# Editing an antibody Fv against Cas2

The starting design was an antibody Fv modelled against Cas2, a CRISPR-associated endoribonuclease from a Leptospiraceae bacterium.

Target: MKNLWIISYDISNPKRLRKVAKFLEGYGTRIQESVFKVYVNDRDIEKIKWELTKKIEEIDSIFYFRFCNSCAERIQNQNPKLFQFDKDLTFRIF

Starting design: VH: EVQLQQSGAELVRPGALVKLSCKASGFTLARKRIHWVKQRPEQGLEWIGWILSAKRVIIYDPRFRGKASITADTSSNTAYLQLSSLTSEDAAVYYCATGAKGIAGTPYYWGQGTTLTVSA VL: DIQMTQSPSSLFASLGGKVTITCKASQDITGELAWFQHKPGKGPRLLIHYAKHLAPGIPSRFSGSGSGRDYSFSISNLEPEDIATYYCLQLSNGMTFGGGTKLEIK

Predicted starting complex, target first:
């Protein structure tokens, strides 16, 4: 079963920041400077967490927000042209 | 080489206050999470909280709010655990711990522990 | 709060044998689970992190598995130095140790 996950990070080192962002681009879409959306099952989120822990240091922080699909459909965006939940996970470059 | 050196055993009276120390060597303490863990023989291990001085963040387990105060002194590379209003339930071994590269957020390096005895 | 139920609380095994310890989380922790060995007079020692990955310098006779809420830890080819108490630790939201498992050999 796949769920929407919002991954938000605060990474102080520019090299680590670029590595994390590049890794997450392989799974989903950047929706803000340090925020990604991914639509993945539990196995893939476990893999994402494992890979990210190897790329970050303890001074960095990452939050993982899991949404049920009905909750994900209710996410509001004050500028909706930049974000839209899509169960088919359409890749978008802005 | 990463090391955490903890202060020596303490014998204190009920109702008193004690401050335990954890001196880091081989790394900058402020840039890593320093955990405190309580160990009692019958209750096992309990996580108290952690401090990350560089981000000015302190997190406590709710069971230890009002009991524990975690601080750090970056000039001495030392973290502290203060316990107030001591009772027999506070008698325990207290550990400090920190993570390692590649396993961020997981306690990996541990101090030797400090035994706290509360006189009846 | 995430609660961890560790089983068994104690167990008895023979040298060269195999033991398995389990931890069940009150909610999905998506693999954010570590296993520790604790001996009297020493700080805990990390054996397994992220459910199944050996910590540096830990021999492969230690292993971990599981996902979701249900996790297992095994020691094969038991040696006398394996006499210890073992703990799981969840790191998904806050940190919670399991109740521990005291391993006795012979």
């Amino acid at each position: 079963m796949k769920n929407l996950w919002i991954i938000s990070y605060d990474i102080s080192n520019p090299k680590r920041l670029r590595k994390v962002a590049k890794f997450l681009e392989g799974y989903g879409t950047r929706i803000q400077e340090s925020v990604f959306k991914v639509y993945v099952n539990d196995r893939d989120i476990e893999k994402i967490k494992w890979e990210l822990t190897k790329k970050i240091e303890e001074i960095d922080s990452i939050f993982y927000f899991r949404f049920c699909n009905s909750c994900a459909e209710r996410i509001q965006n004050q500028n909706p042209k930049l974000f839209q939940f899509d169960k088919d996970l359409t890749f978008r470059i802005f | 080489e990463v090391q955490l050196q903890q202060s020596g055993a303490e014998l204190v009276r009920p109702g008193a206050l004690v401050k335990l120390s954890c001196k880091a060597s081989g790394f900058t303490l402020a840039r890593k999470r320093i955990h405190w863990v309580k160990q009692r023989p019958e209750q096992g291990l309990e996580w108290i909280g952690w401090i990350l001085s560089a981000k000015r963040v302190i997190i406590y387990d709710p069971r230890f709010r009002g009991k524990a105060s975690i601080t750090a002194d970056t000039s001495s590379n030392t973290a502290y655990l203060q316990l107030s209003s001591l009772t027999s339930e506070d008698a325990a071994v207290y550990y400090c711990a920190t993570g390692a590269k590649g396993i961020a957020g997981t306690p990996y390096y541990w101090g030797q522990g400090t035994t706290l005895t509360v006189s009846a | 709060d995430i609660q961890m139920t560790q089983s068994p609380s104690s167990l008895f095994a023979s040298l060269g044998g195999k033991v398995t310890i389990t931890c069940k989380a009150s909610q999905d922790i998506t693999g954010e689970l570590a296993w520790f060995q604790h001996k009297p007079g020493k700080g805990p020692r990390l054996l397994i992190h992220y459910a199944k990955h050996l910590a540096p310098g830990i021999p492969s006779r230690f292993s971990g598995s599981g996902s979701g809420r249900d996790y297992s830890f095994s020691i094969s080819n038991l040696e006398p130095e394996d006499i210890a108490t073992y703990y799981c630790l969840q790191l998904s939201n806050g940190m919670t140790f399991g109740g521990g498992t005291k391993l006795e050999i012979k």

Numbering runs sequentially along each chain rather than following an antibody scheme. Binder residues carry VH or VL, and the rest belong to Cas2. Every structure and binding verdict here came from computation, not experiment.

VL lay against the target helix bearing Ile45, Lys49, Trp50 and Thr53, and reached the strand residues Trp5 and Arg66. VH gathered around the loop containing Glu57, Glu58 and Ile59, with a salt bridge to Asp10 nearby. Each step was built on the baseline, meaning the best design so far.

## Step 1: VL L91F

VL Leu91, in CDR-L3, had no steady contact with Cas2. With L91F, the Fv was predicted to bind far more weakly than the baseline. No reliable pose emerged. Contacts did not explain this, though the larger ring may have disturbed the Fv's own packing.

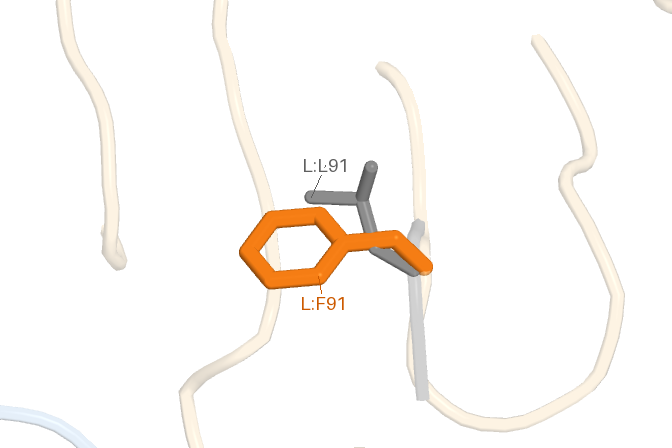
VL L91F is overlaid on the earlier pose, old side chain gray and new orange, with no target residues (blue in these views) near enough to draw. Each close-up shows one of several predicted models, with close polar atoms joined by dashes; the text counts only contacts that most of the models share.

## Step 2: VL T30I

VL Thr30, in CDR-L1, rested against Trp5 and Ile45 and hydrogen-bonded to Lys49. The T30I variant was the weaker predicted binder, and its placement was uncertain. Isoleucine keeps threonine's branching but adds bulk and lacks the hydroxyl, which probably suited this partly polar site poorly.

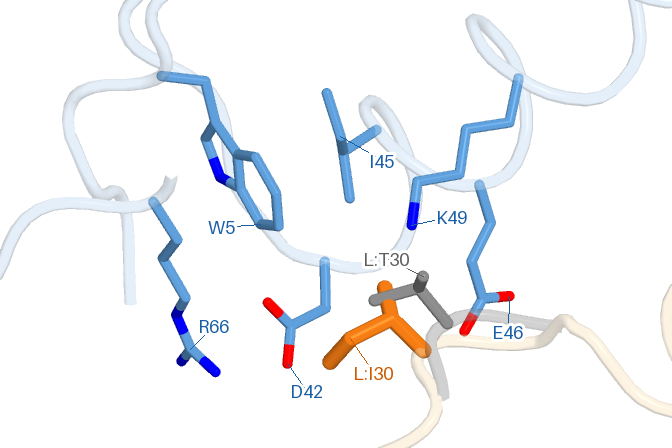
VL T30I is shown with target Trp5, Asp42, Ile45, Glu46, Lys49 and Arg66.

## Step 3: VH A104P + VL T30D

VH Ala104, in CDR-H3, touched Glu57 and Glu58 and hydrogen-bonded through its backbone to Thr53. VL Thr30 still met Trp5, Ile45 and Lys49. After A104P + T30D, modelled binding fell sharply, leaving no dependable pose. Proline restricts the backbone, while aspartate puts a charge beside hydrophobic residues, so either edit could have been responsible.

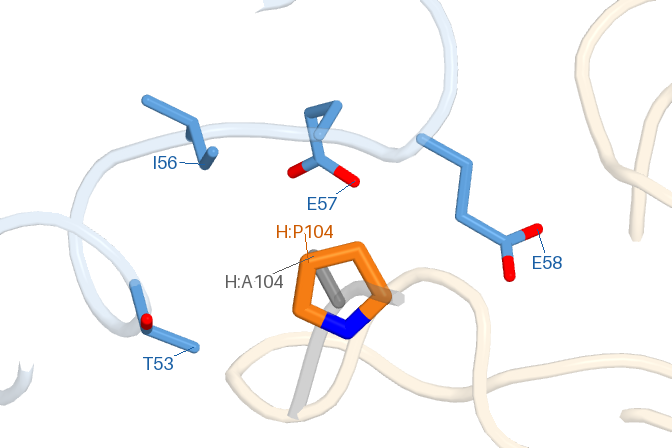
VH A104P is shown with target Thr53, Ile56, Glu57 and Glu58.

## Step 4: VH G102K

VH Gly102, in CDR-H3, only grazed Thr53 and Lys54. G102K gave far weaker predicted binding than the baseline, and the Fv could not be placed with confidence. The loop may have needed glycine's flexibility, or the added charge may have been unwelcome near Lys54.

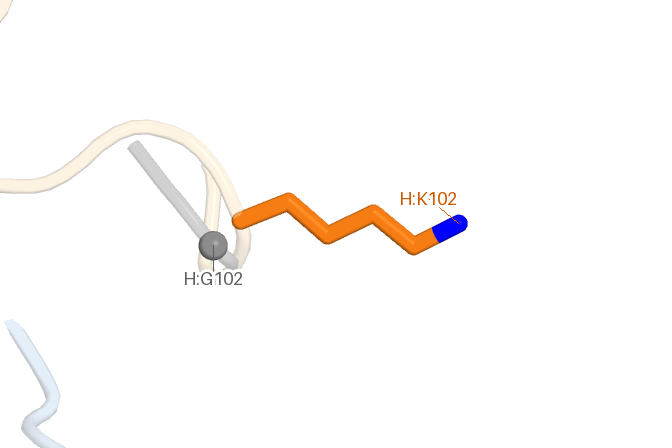
VH G102K is overlaid on the earlier pose, with no target residue in drawing range.

## Step 5: VL Y50V + H53W

In CDR-L2, VL Tyr50 lay across Lys49, Trp50 and Thr53, and VL His53 leaned on Trp50. The Y50V + H53W variant was much the weaker binder in the model, with no trustworthy pose. Valine cannot cover a helix as a tyrosine ring does, and tryptophan may have crowded Trp50, but neither edit was tested alone.

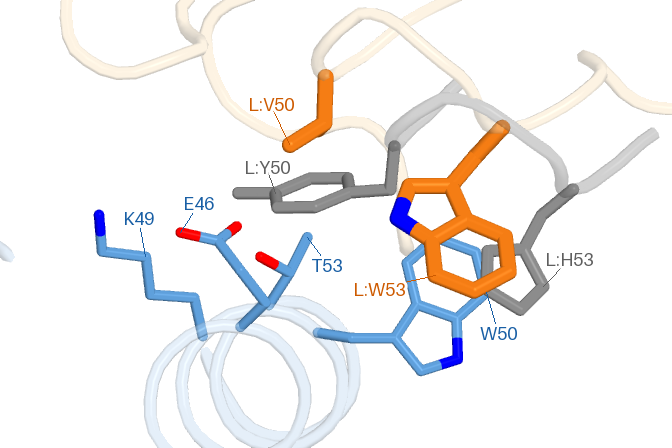
VL Y50V + H53W is shown with target Glu46, Lys49, Trp50 and Thr53.

## Step 6: VH G105L

VH Gly105, in CDR-H3, made a backbone hydrogen bond to Glu58. Computed binding went down after G105L, and the pose became uncertain. A side chain here plausibly hindered the backbone's close approach to the glutamate.

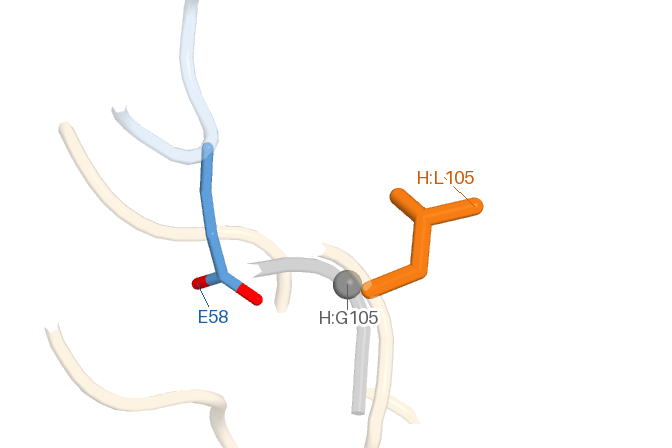
VH G105L is overlaid on the earlier pose beside target Glu58.

## Step 7: VH R33Y

VH Arg33, in CDR-H1, lay against Glu58 and hydrogen-bonded to it through the backbone. With R33Y, the Fv was expected to bind far more weakly, and no clear pose was found. Tyrosine kept the bulk but removed a positive charge that probably complemented this acidic loop.

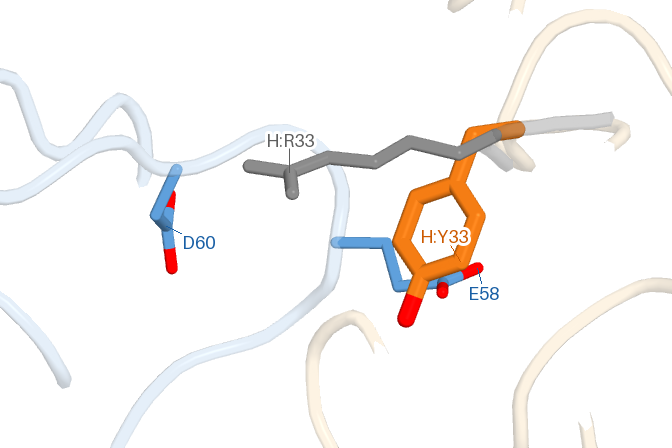
VH R33Y is overlaid on the earlier pose beside target Glu58 and Asp60.

## Step 8: VH R33N

The baseline still had VH Arg33 against Glu58. The R33N variant was by far the weaker predicted binder and lacked a reliable pose. Asparagine can hydrogen-bond but is short and neutral, so polarity alone apparently could not replace arginine.

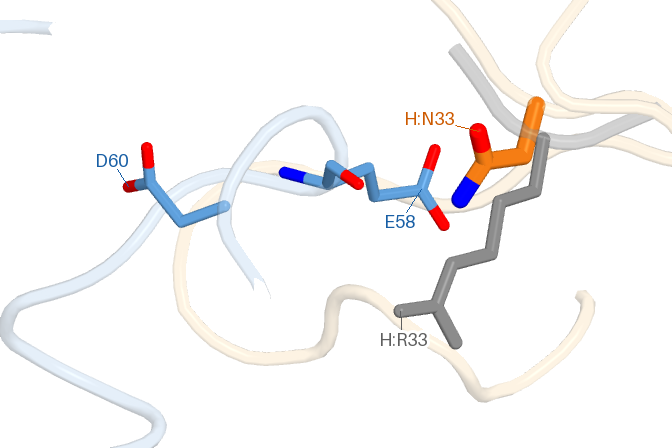
VH R33N is overlaid on the earlier pose beside target Glu58 and Asp60.

## Step 9: VH V57D

VH Val57, in CDR-H2, had no lasting contact with Cas2. After V57D, predicted binding rose, and the edit joined the baseline. VH Asp57 made no steady contact either, and the salt bridge from VH Lys55 to Asp10 disappeared. The contacts therefore left the gain unexplained.

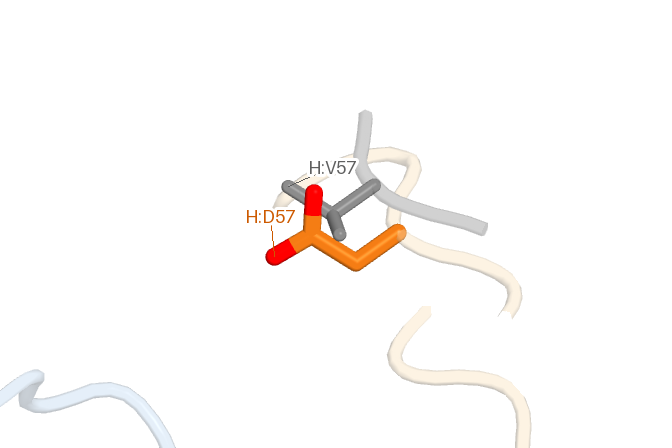
VH V57D is shown, with no target residue near enough to draw.

## Step 10: VH G99Q + VL I29T

VH Gly99, in CDR-H3, brushed Glu58, and VL Ile29, in CDR-L1, brushed Lys49. G99Q + I29T was computed to bind far more weakly than the baseline, without a convincing pose. Either residue may have been shaping its loop, but their effects could not be separated.

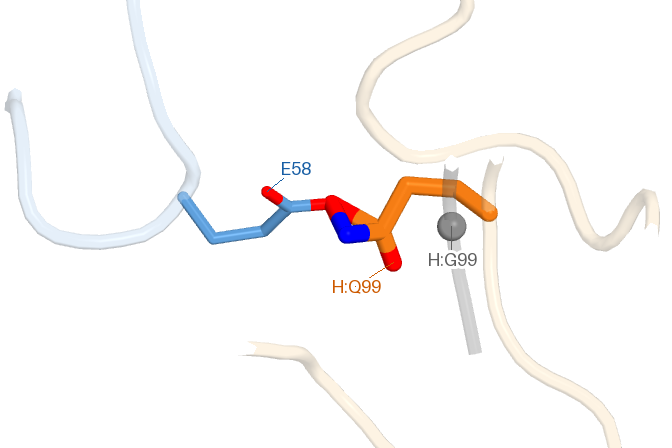
VH G99Q is shown with target Glu58.

## Step 11: VH G105A

VH Gly105 still offered its backbone to Glu58. The G105A variant was a much weaker binder in the model, and its position was unresolved. Since both leucine and a mere methyl group had hurt, the site probably needed glycine's backbone freedom or its lack of a side chain.

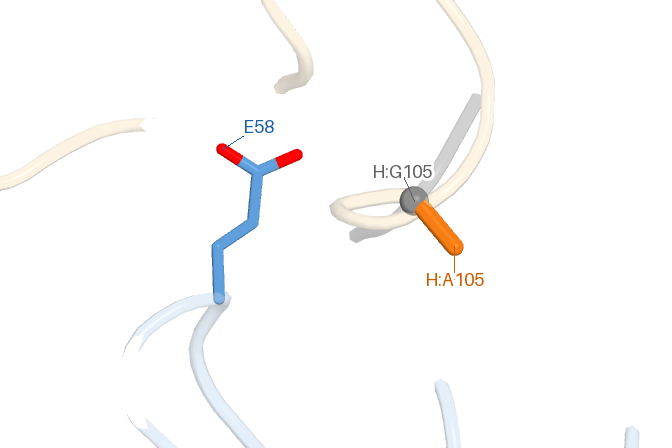
VH G105A is overlaid on the earlier pose beside target Glu58.

## Step 12: VH K32I + A104P

VH Lys32, in CDR-H1, formed a salt bridge with Glu58, and VH Ala104 had its backbone hydrogen bond to Thr53. With K32I + A104P, modelled binding moved upward, and both edits were carried forward.

VH Ile32 packed against Glu58, while VH Arg33 took over the salt bridge. VH Pro104 gave up the hydrogen bond but nestled against Thr53, Ile56, Glu57 and Glu58. Closer packing and a stiffer loop may have helped, though neither edit could claim sole credit. The result also suggested that VL T30D had been the problem in step 3, albeit in a different background.

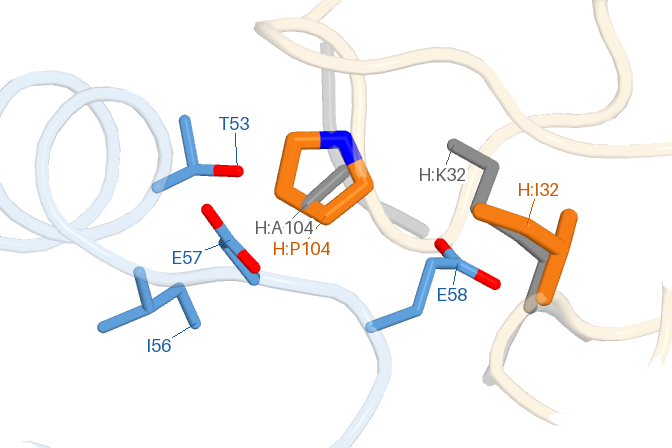
VH K32I + A104P is shown with target Thr53, Ile56, Glu57 and Glu58.

## Step 13: VH R33D

VH Arg33 now held Glu58 through packing, a salt bridge and hydrogen bonds involving both backbones. R33D left predicted binding far below the baseline, with no credible pose. Aspartate probably repelled the acidic loop and, like tyrosine and asparagine, lacked arginine's long, positive side chain.

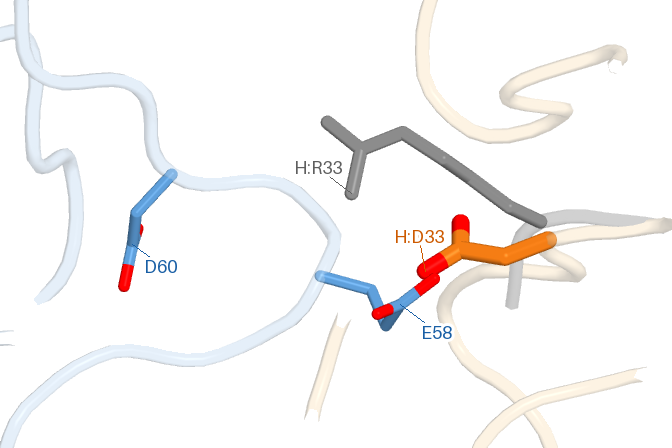
VH R33D is overlaid on the earlier pose beside target Glu58 and Asp60.

## Step 14: VL I29W + E32D

In CDR-L1, VL Ile29 skimmed Lys49, while VL Glu32 packed against it and formed a salt bridge. The I29W + E32D variant was much the weaker predicted binder. Neither new residue kept a steady contact, and VL Asp28 lost its salt bridge to Arg66. Aspartate may have been too short to reach Lys49, or tryptophan may have displaced the loop.

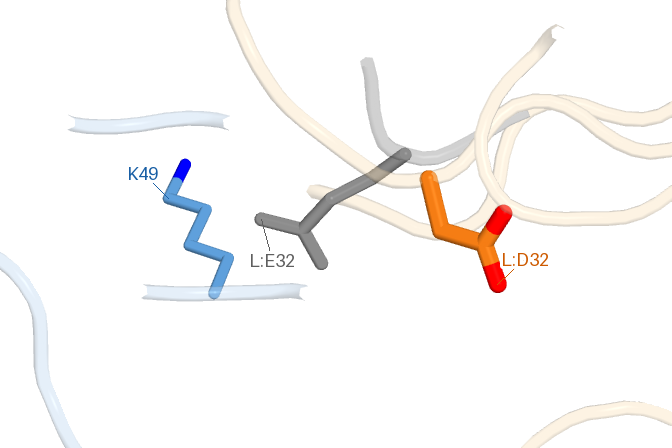
VL E32D is shown with target Lys49.

## Step 15: VH P104G

VH Pro104 sat against Thr53, Ile56, Glu57 and Glu58. Computed binding dropped steeply after P104G, and no firm pose remained. Glycine removed both the ring's packing surface and its rigidity, which supported a real contribution from proline.

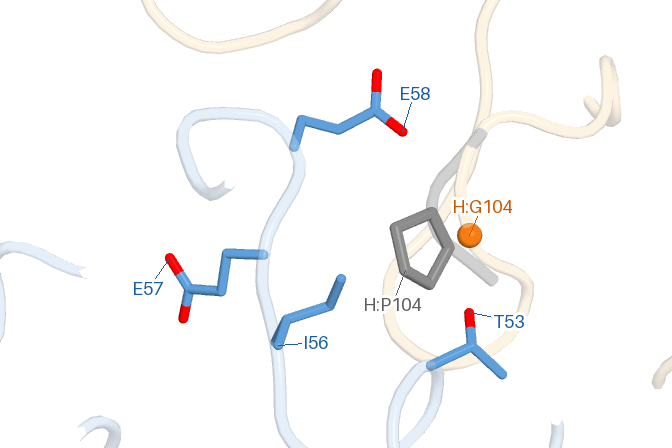
VH P104G is overlaid on the earlier pose beside target Thr53, Ile56, Glu57 and Glu58.

## Step 16: VL G31V

VL Gly31, in CDR-L1, made only glancing contact with Glu46. With G31V, the Fv was predicted to bind more strongly, and this became the baseline. VL Val31 packed against Glu46, probably filling spare room along the helix. VL Thr30 also left Ile45 and traded its side-chain hydrogen bond to Lys49 for a backbone one plus packing.

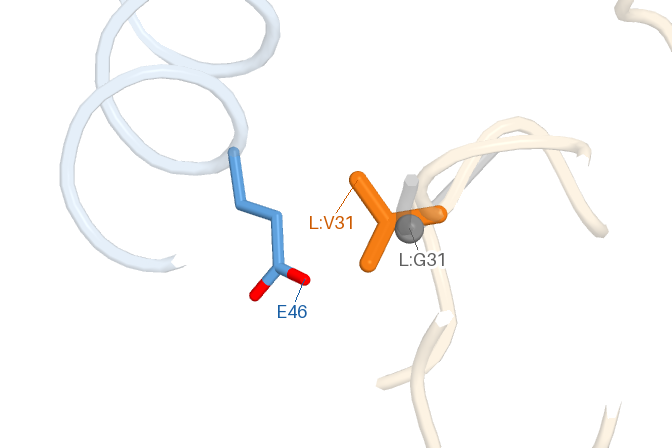
VL G31V is shown with target Glu46.

## Step 17: VH I103D

VH Ile103, in CDR-H3, hardly reached Glu58. The I103D variant was far weaker in predicted binding and had no well-defined pose. A negative charge near the acidic loop may have been costly, or the isoleucine may have supported CDR-H3.

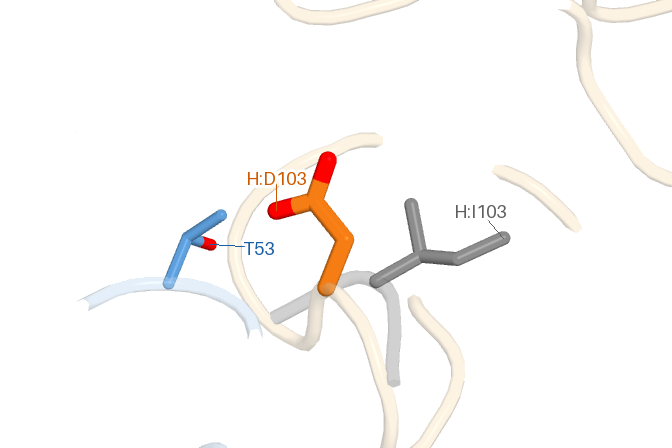
VH I103D is shown with target Thr53.

## Step 18: VH A54F + K55I

In CDR-H2, VH Ala54 lightly touched Ile59. VH Lys55 packed on Ile59 and had by now regained its salt bridge to Asp10. After A54F + K55I, modelled binding fell a long way. VH Phe54 packed against Ile59, but VH Ile55 had no steady contact. Losing the lysine's interactions was a plausible cause, although the bulky ring could also have interfered.

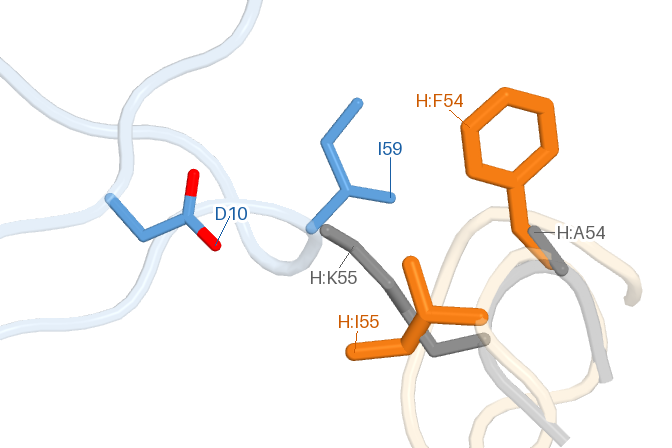
VH A54F + K55I is shown with target Asp10 and Ile59.

## The resulting design

The best design came from step 16 and carried VH K32I + V57D + A104P and VL G31V. Its predicted binding was far better than the start's, and its interface was modelled with confidence.

Final design: VH: EVQLQQSGAELVRPGALVKLSCKASGFTLARIRIHWVKQRPEQGLEWIGWILSAKRDIIYDPRFRGKASITADTSSNTAYLQLSSLTSEDAAVYYCATGAKGIPGTPYYWGQGTTLTVSA VL: DIQMTQSPSSLFASLGGKVTITCKASQDITVELAWFQHKPGKGPRLLIHYAKHLAPGIPSRFSGSGSGRDYSFSISNLEPEDIATYYCLQLSNGMTFGGGTKLEIK

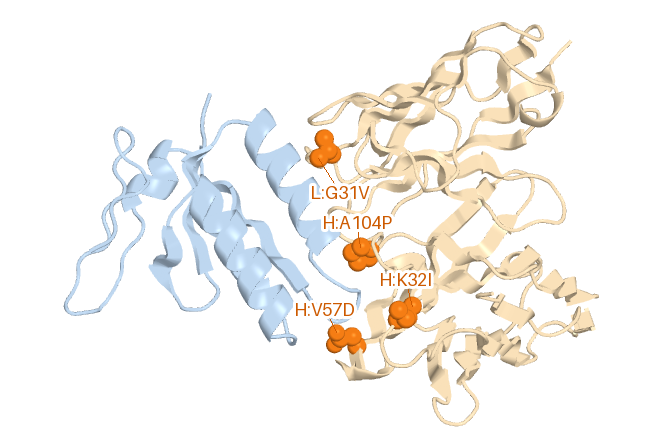
The whole final complex is shown with Cas2 pale blue, the Fv pale orange and the changed side chains as orange spheres.

## What Cas2 wanted from a binder

On the acidic loop, the predictions favored surrounding Glu58 with arginine at VH 33, glycine at VH 105 and a proline at VH 104 that also met Thr53. Isoleucine fitted at VH 32, though it was never tested alone. VH Arg31, VH Leu52 and VH Lys55 covered Ile59, with the lysine also pairing with Asp10. Aspartate at VH 57 was favored for no evident reason.

Along the helix, the preferred model placed the rings of VL Tyr50, VL His53 and framework VL His49 against Trp50, and a compact valine at VL 31 against Glu46. Acidic VL Glu32 and VL Asp28 paired with Lys49 and Arg66 respectively. Small, polar VL Thr30 touched Trp5 and Lys49 and hydrogen-bonded to Arg66.

The predictions argued against replacing VH Arg33, adding side chains at VH 102 or 105, loosening VH 104, or putting an acid at VH 103. They also disfavored isoleucine at VL 30 and phenylalanine at VL 91, the latter showing that a residue without target contacts was not necessarily free to change.